Q: The target is NinB protein, and the binder is a nanobody.
Target sequence: MKSRSKPQVVKANGHLLPVTQYDAERLEDFKEGQVFNVSATGKRSNPHHNMYWSVLRNVCKATGKWPTEKQLHNELKFACGYWSMHYSSISGAFLRLPDSISFETMTQQEFNTYFESAMQKLAEAIGYDPTHDEFS
Starting nanobody sequence: EVQLVESGGGLVQPGGSLRLSCAASDYLSRFSFLGWYRQAPGKGREFVAAIGSNGRTDYADSVKGRFTISRDNSKNTVYLQMNSLRAEDTAVYYCAAELWESLGQPYWGQGTQVTVSS

The two are predicted to dock like this:
């Protein structure tokens, strides 16, 4: 299980704090007093990643059209061109598979491009702007 | 309902070229998949080429370097430029498209015959 993002922290008022409630909940997997190595990176903003997933969860809940945010994420990757053709020796045919993308390894520009495209496609499908509450 | 209409097939000599066109009845931005398949007599339909909304392309190994897929969003049209044609490229070529909101439900064109013969 190595495909999941690591919990993220931000320096605020001299402390390292979880970036989101999700990151705070991820920390419950560790014992009090456990020592961590922390890396500072110039990678894209973690609140923007968490907003993406929050939007997808809210849409799944509000519409009931997708059983999970992971399935919606895969469909959005298809809509935005993040897929490739893979020859399956088991079926003897080419299958279209969603690309594996890691928001943590994208530049801020790459993530912004994906985010804007995905939110546009999602808004077209559901008939409303799924991001409006995330900025209010 | 989506309609796809292929054109540009024909008879050509080995080493020749053809350009296939697929006109869609809707904006290309609605599709999660746009591509070409082909079917030779007595064989199954096989993947040829695909193009995504972001312009990235994939090709079957048998056509890579010889065929080029492209799209013109203003004309709602997908193209397949086929160069260095060989006898084994003889097939009916089908345009395929899939709406992103209806994955697994592809639309197919009627097909256009390509024959490579001396």
């Amino acid at each position: 299980m190595k495909s999941r993002s690591k919990p993220q922290v931000v320096k605020a008022n001299g402390h390292l704090l979880p970036v989101t409630q999700y990151d705070a909940e991820r920390l419950e997997d560790f014992k009090e007093g456990q020592v961590f190595n922390v890396s500072a990176t110039g990678k894209r903003s973690n609140p923007h990643h968490n907003m993406y997933w929050s939007v997808l969860r809210n849409v799944c809940k509000a519409t009931g059209k997708w059983p999970t945010e992971k399935q919606l994420h895969n469909e959005l990757k298809f809509a935005c061109g993040y897929w490739s053709m893979h020859y399956s020796s088991i079926s003897g045919a080419f299958l279209r598979l969603p690309d594996s993308i890691s928001f943590e390894t994208m530049t801020q520009q790459e993530f912004n491009t994906y985010f804007e495209s995905a939110m546009q496609k999602l808004a077209e499908a559901i008939g409303y702007d799924p991001t409006h509450d995330e900025f209010s | 309902e989506v309609q796809l209409v292929e054109s540009g097939g024909g008879l050509v000599q080995p080493g020749g070229s053809l350009r296939l066109s697929c006109a869609a009845s809707d904006y290309l931005s609605r599709f999660s998949f746009l591509g070409w398949y082909r079917q030779a007599p007595g064989k199954g339909r096989e993947f040829v080429a695909a193009i995504g909304s972001n312009g990235r392309t994939d090709y079957a190994d048998s056509v890579k370097g010889r065929f080029t897929i492209s799209r013109d969003n203003s004309k709602n049209t997908v193209y397949l430029q086929m160069n260095s044609l060989r006898a084994e490229d003889t097939a009916v070529y089908y345009c395929a498209a899939e709406l992103w909101e209806s994955l697994g439900q592809p639309y197919w064109g009627q097909g256009t015959q390509v024959t490579v013969s001396s």
Every structure and binding effect discussed here is computed, not measured, and may be mistaken. Residues are numbered sequentially along each chain. The first candidate makes two replacements in the starting design, S32F in CDR1 and R56Y in CDR2. Ser32 packs on target Phe78, its backbone hydrogen-bonds to target Trp83 and Arg96, and its side chain also hydrogen-bonds to Arg96. Arg56 forms a salt bridge with target Asp99. What is the expected binding outcome?

A: Probably diminished binding, so the starting design remains the current lead. The model can't place either new side chain reliably, so the new contacts are unknown. One inference is that tyrosine, being uncharged, can't replace arginine's salt bridge with Asp99. The bulky phenylalanine may also contribute, and the pair can't be separated.

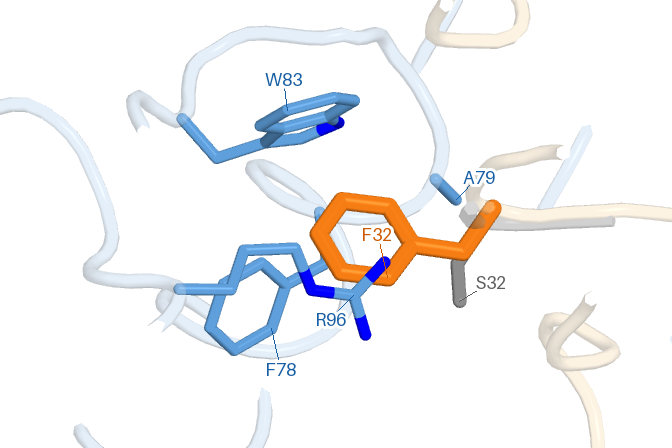
S32F on the binder, old side chain in gray and new one in orange, laid onto the earlier design's pose beside target Phe78, Ala79, Trp83 and Arg96 in blue. Each close-up shows one of several predicted models, with close polar atoms joined by dashes; the description keeps to bonds found in a majority of the models.

Q: The next candidate changes the same two positions of the starting design, now as S32N and R56I. The contacts at stake are again Ser32's with Phe78, Trp83 and Arg96, and Arg56's salt bridge with Asp99. True or false: this variant would outperform the current lead in binding the target?

A: False; it is predicted to underperform, and the lead stays put. Again neither new side chain has a dependable position. Isoleucine has no charge to offer Asp99, which may explain part of the loss. Asparagine is polar, as serine is, but larger, and its own share of the result remains unknown.

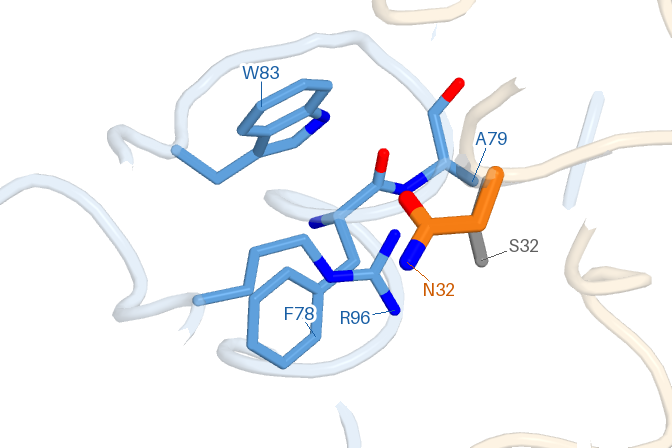
S32N on the binder, laid onto the earlier design's pose, with target Phe78, Ala79, Trp83 and Arg96.

Q: Now S32I is joined by N54M in CDR2. Ser32 has the contacts already described, while the side chain of Asn54 hydrogen-bonds to the backbone of target Gly81 and packs on that glycine. Does the binder now bind the target more or less avidly?

A: Less avidly, according to the prediction, and the starting design still leads. The replacements' new contacts can't be read with confidence. Both exchange a polar side chain for a nonpolar one, so lost hydrogen bonding to Arg96 and Gly81 is a reasonable inference, though not one that can be pinned on either position.

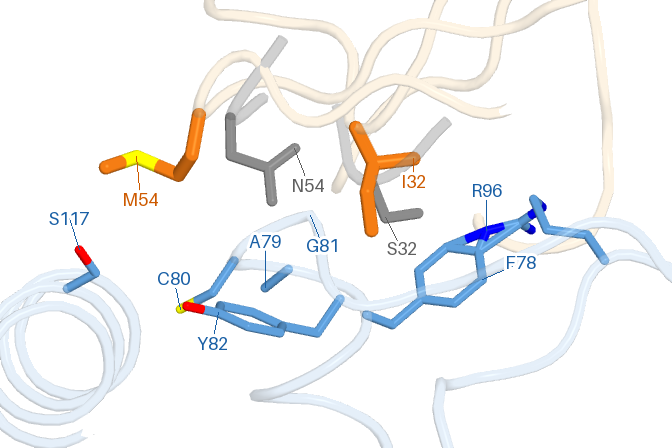
S32I and N54M on the binder, with target Phe78, Ala79, Cys80, Gly81, Tyr82, Arg96 and Ser117.

Q: The next pair is S32E and D58Y. Asp58, in CDR2, packs on target Ser84 and Met85, and its side chain hydrogen-bonds to the backbone of Met85. Ser32 is as before. Does this pair hurt or help binding to the target?

A: It hurts, by the model's estimate, and is not carried forward. A glutamate near Arg96 might look attractive on charge alone, but its placement is uncertain. Tyrosine is much larger than aspartate and may not fit against Ser84 and Met85 in the same way. Which replacement does the harm is unresolved.

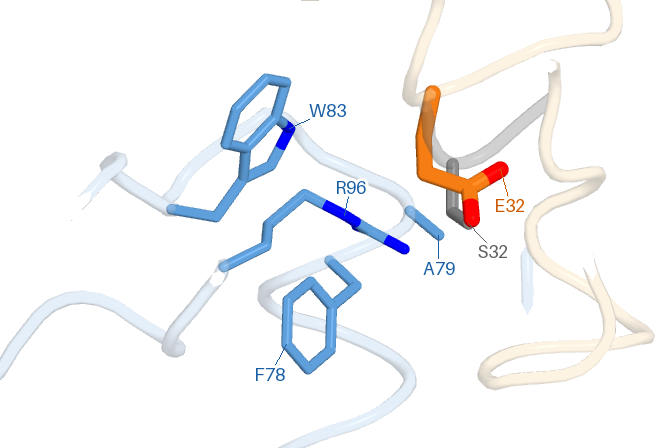
S32E on the binder, with target Phe78, Ala79, Trp83 and Arg96.

Q: Take a single replacement in the starting design, D58N. Asp58 has the contacts just given: packing on Ser84 and Met85, and a side-chain hydrogen bond to the backbone of Met85. Does the change damage binding to the target?

A: It doesn't; predicted binding improves, and D58N becomes part of the current lead. Asn58 keeps every one of those contacts, so the contacts alone don't explain the gain. Asparagine is nearly the same size as aspartate but neutral, and perhaps a negative charge is unwelcome here, where it has no positively charged partner among its contacts.

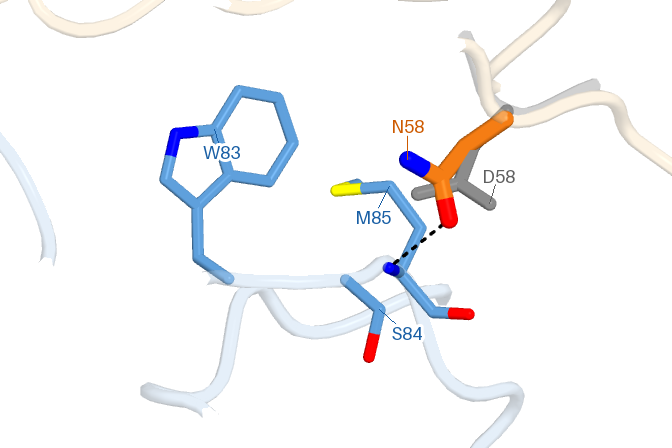
D58N on the binder, with target Trp83, Ser84 and Met85.

Q: Onto the lead carrying Asn58 goes P106E, near the end of CDR3. Pro106 has no steady contact with the target. How would you classify the effect on interface affinity: enhancing, neutral or detrimental?

A: Neutral, as predicted, so the lead is unchanged. Glu106 makes no steady target contact either, which fits the result. Elsewhere, Arg56 trades its hydrogen bond to the backbone of Trp83 for one to Ser84, and Leu103 no longer packs on Phe78. These shifts apparently carry little net cost.

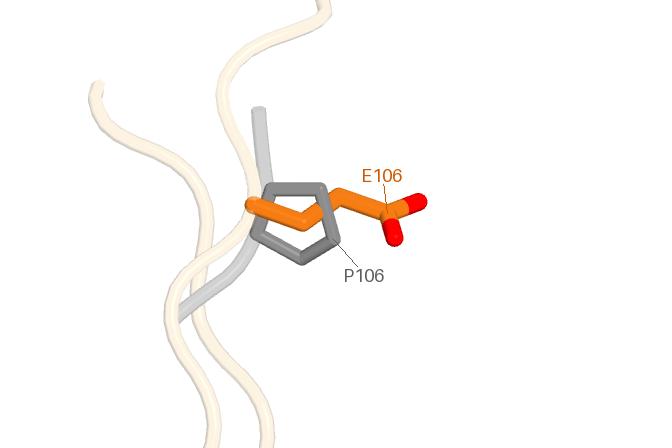
P106E on the binder, with no target residue close enough to be drawn.

Q: Next is N54G, alone, in CDR2. In the current lead, the side chain of Asn54 hydrogen-bonds to the backbone of target Cys80 and Gly81, and it packs on Gly81. What is the expected binding outcome?

A: Probably much diminished binding; this is a large predicted loss, and the replacement is dropped. The pose around Gly54 is too uncertain to interpret. Still, glycine has no side chain with which to make those hydrogen bonds, and that is the likely reason. Here no second replacement clouds the reading.

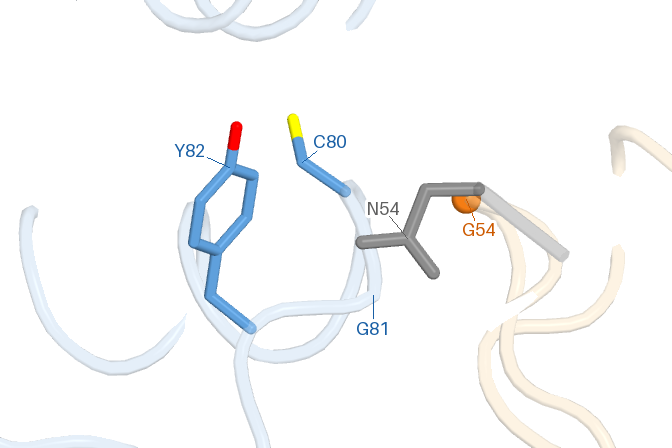
N54G on the binder, laid onto the earlier design's pose, with target Cys80, Gly81 and Tyr82.

Q: The following candidate combines F33I in CDR1 with N58S in CDR2. Phe33 packs on target Trp83, Met85 and Arg96. Asn58 packs on Ser84 and Met85 and hydrogen-bonds through its side chain to the backbone of Met85. True or false: it would outperform the current lead?

A: False; it is predicted to fall far short, and the lead stands. Neither new residue has a trustworthy placement. Isoleucine lacks the aromatic ring that phenylalanine sets against Trp83, and serine is shorter than asparagine. Either could matter, and the result doesn't divide the blame.

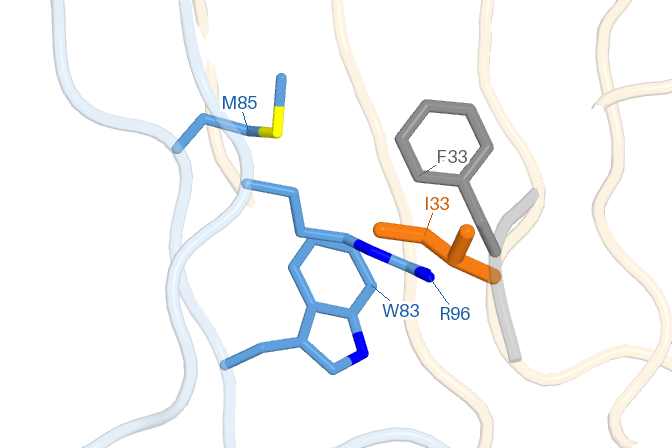
F33I on the binder, laid onto the earlier design's pose, with target Trp83, Met85 and Arg96.

Q: S29E alters CDR1. Ser29 touches the target through its backbone, which hydrogen-bonds to target Lys121. With glutamate there, does the binder bind more or less avidly?

A: Apparently neither; predicted binding looks about the same, and the lead is kept. The backbone hydrogen bond to Lys121 survives, as might be expected when only the side chain changes. Glutamate's negative charge gains no salt bridge with that lysine in the model. Arg56 again swaps the Trp83 backbone for Ser84.

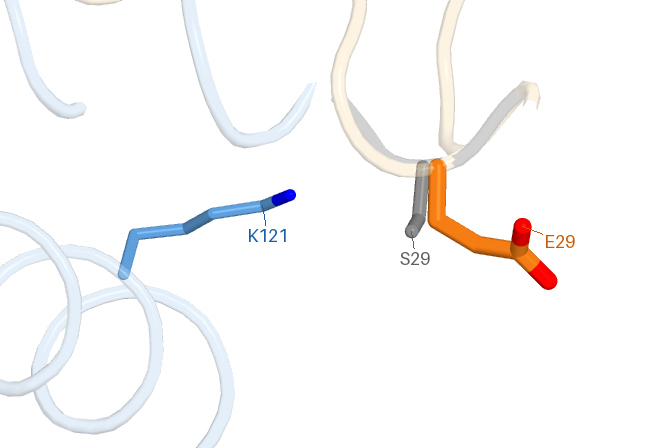
S29E on the binder, with target Lys121.

Q: I51L, in CDR2, exchanges one nonpolar side chain for another of the same size. Ile51 only grazes target Trp83. Does this hurt or help binding?

A: Neither, by prediction, so the lead doesn't change. Leu51 has the same slight contact with Trp83, in keeping with so conservative a swap. The model also loses the Ser32 side-chain hydrogen bond to Arg96 and the packing of Trp100, in CDR3, on target Leu76, yet the overall estimate hardly moves.

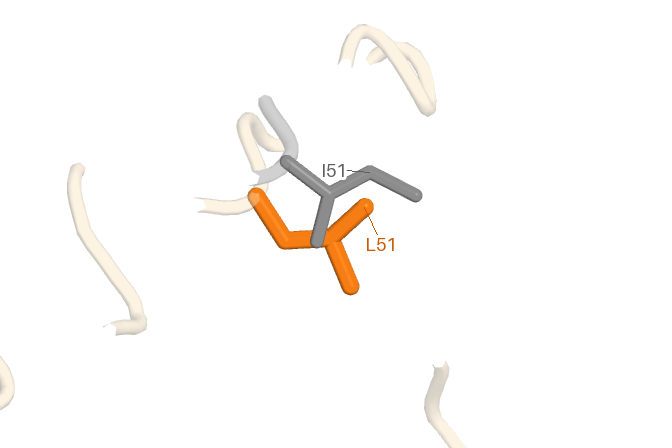
I51L on the binder, with no target residue close enough to be drawn.

Q: Position 58 returns with a single replacement, N58R. The asparagine packs on Ser84 and Met85, and its side chain hydrogen-bonds to the backbone of Met85. Does arginine damage binding to the target?

A: It does; binding is predicted to suffer, and Asn58 stays. Arg58 hydrogen-bonds to the backbone of Gly81 and Trp83 and packs on Trp83 and Met85, but gives up Ser84 and the hydrogen bond to Met85. Nearby, Asn54 gains packing on Cys80, while Ser53 loses a hydrogen bond to the backbone of Gly81 and Ala60 its packing on Phe94. Arginine's length probably disturbs a snug arrangement.

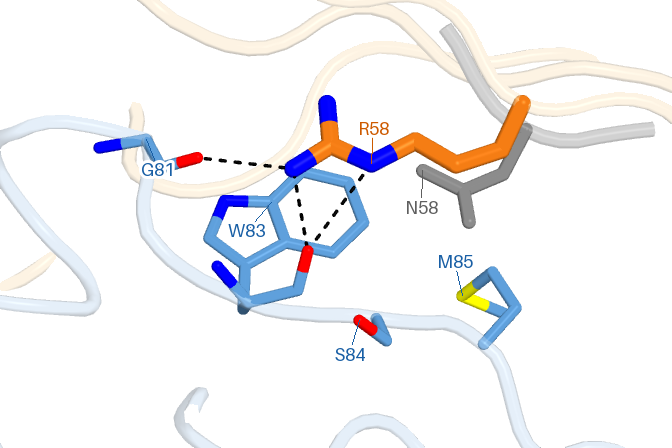
N58R on the binder, with target Gly81, Trp83, Ser84 and Met85.

Q: Another pair touches positions 33 and 58: F33Y with N58K. Phe33 packs on Trp83, Met85 and Arg96, and Asn58 has the contacts just listed. Is the effect on affinity enhancing, neutral or detrimental?

A: Detrimental, and strongly so in the prediction; the lead remains. No reliable contacts can be given for either new residue. Tyrosine keeps the ring but adds a polar hydroxyl, while lysine brings length and charge to position 58. Either may be at fault.

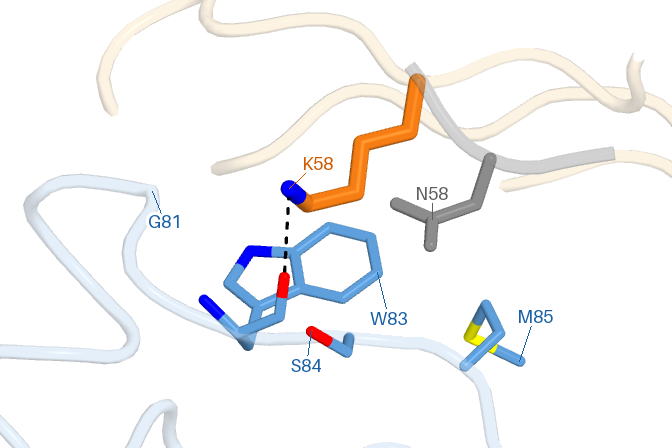
N58K on the binder, with target Gly81, Trp83, Ser84 and Met85.

Q: F33N tests position 33 by itself, removing the phenylalanine that packs on Trp83, Met85 and Arg96. What is the expected binding outcome?

A: Probably much diminished binding, so Phe33 is retained. The new side chain's position is unclear, but asparagine is smaller, polar and not aromatic, a poor substitute for a ring packed against Trp83 and Met85. This loss belongs to position 33 alone.

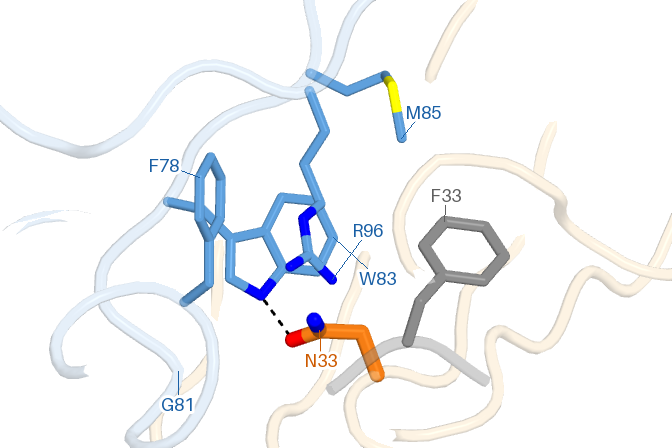
F33N on the binder, with target Phe78, Gly81, Trp83, Met85 and Arg96.

Q: Two replacements come together next: R56K in CDR2 and E101P in CDR3. Arg56 hydrogen-bonds through its side chain to the backbone of Trp83 and forms the salt bridge with Asp99. Glu101 has no steady target contact. True or false: this candidate would outperform the current lead?

A: True; it is predicted to outperform it by a wide margin, and both replacements are carried forward with Asn58. Lys56 keeps both of arginine's contacts and adds a hydrogen bond to Ser84. Pro101 packs on target Ala125, and the backbone of Trp100 gains a hydrogen bond to Lys121. Some contacts disappear: Ser32's side-chain bond to Arg96, Phe33's packing on Met85 and Ser53's bond to the backbone of Gly81. A retained positive charge and a new nonpolar contact may both help, but their shares are unknown.

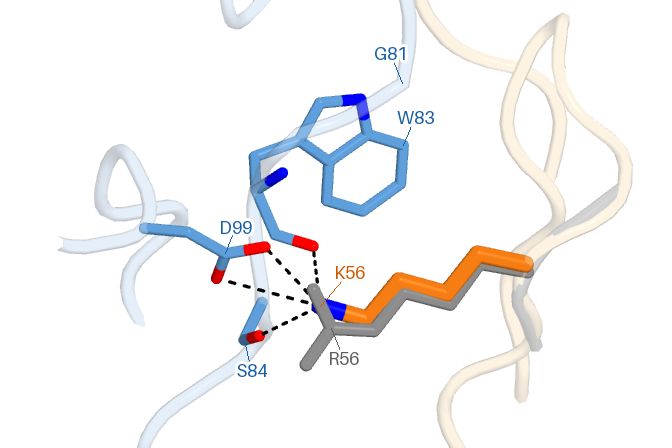
R56K on the binder, with target Gly81, Trp83, Ser84 and Asp99.

Q: With that lead, L99R and Q105Y are made together in CDR3. Neither Leu99 nor Gln105 has a steady contact with the target. Does the binder bind more or less avidly?

A: Apparently neither; predicted binding is about the same, and the lead holds. Arg99 and Tyr105 also find no steady target contact, so the added charge and the added ring have little to act on.

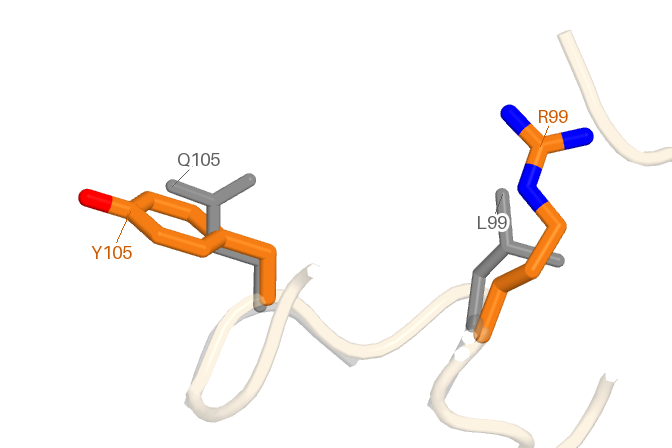
L99R and Q105Y on the binder, with no target residue close enough to be drawn.

Q: And L99R alone, again at a position without steady target contact: does it hurt or help?

A: Neither, by prediction, and it isn't adopted. Arg99 still reaches no steady partner on the target, which is consistent with the flat result.

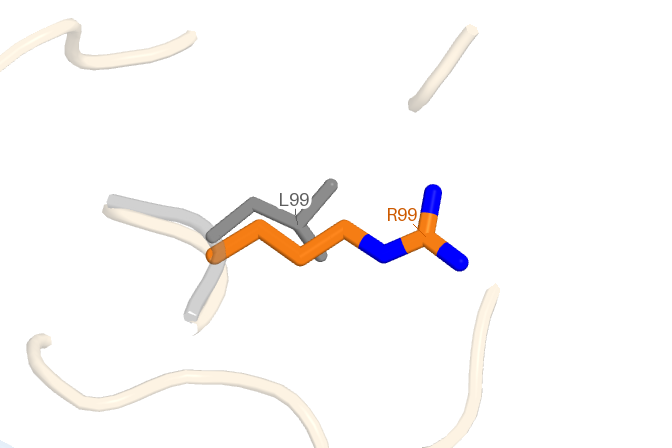
L99R on the binder, with no target residue close enough to be drawn.

Q: Which design is best overall, and what does this target want from a binder?

A: The overall best carries D58N, R56K and E101P, and is predicted to bind far better than the start.
Final nanobody sequence: EVQLVESGGGLVQPGGSLRLSCAASDYLSRFSFLGWYRQAPGKGREFVAAIGSNGKTNYADSVKGRFTISRDNSKNTVYLQMNSLRAEDTAVYYCAAELWPSLGQPYWGQGTQVTVSS

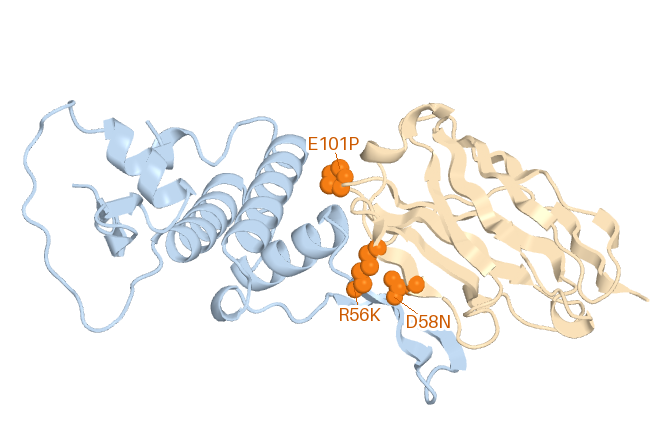
The whole final complex, with the target in pale blue, the binder in pale orange and the side chains that differ from the start as orange spheres.

The predictions favor a neutral asparagine at position 58, against Ser84 and Met85; aspartate and arginine each rank lower in direct comparison, while tyrosine, serine and lysine fail only in pairs. They favor keeping Asn54, whose side chain bonds to the backbone of Cys80 and Gly81, and Phe33, whose ring packs on Trp83. Asparagine at 33 and glycine at 54 are the clearest things to avoid.

At position 56, a positive charge facing Asp99 looks valuable, and lysine is part of the best design, though its benefit is not separated from that of Pro101. Small, polar Ser32 seems worth keeping, but every replacement there came with another. Glu98, paired with target Arg96, and Trp100 and Leu103, packed on the target's helices, complete the modelled interface, but no replacement tests them. Positions 29, 51, 99 and 106 tolerate the single changes tried, so they offer freedom more than affinity.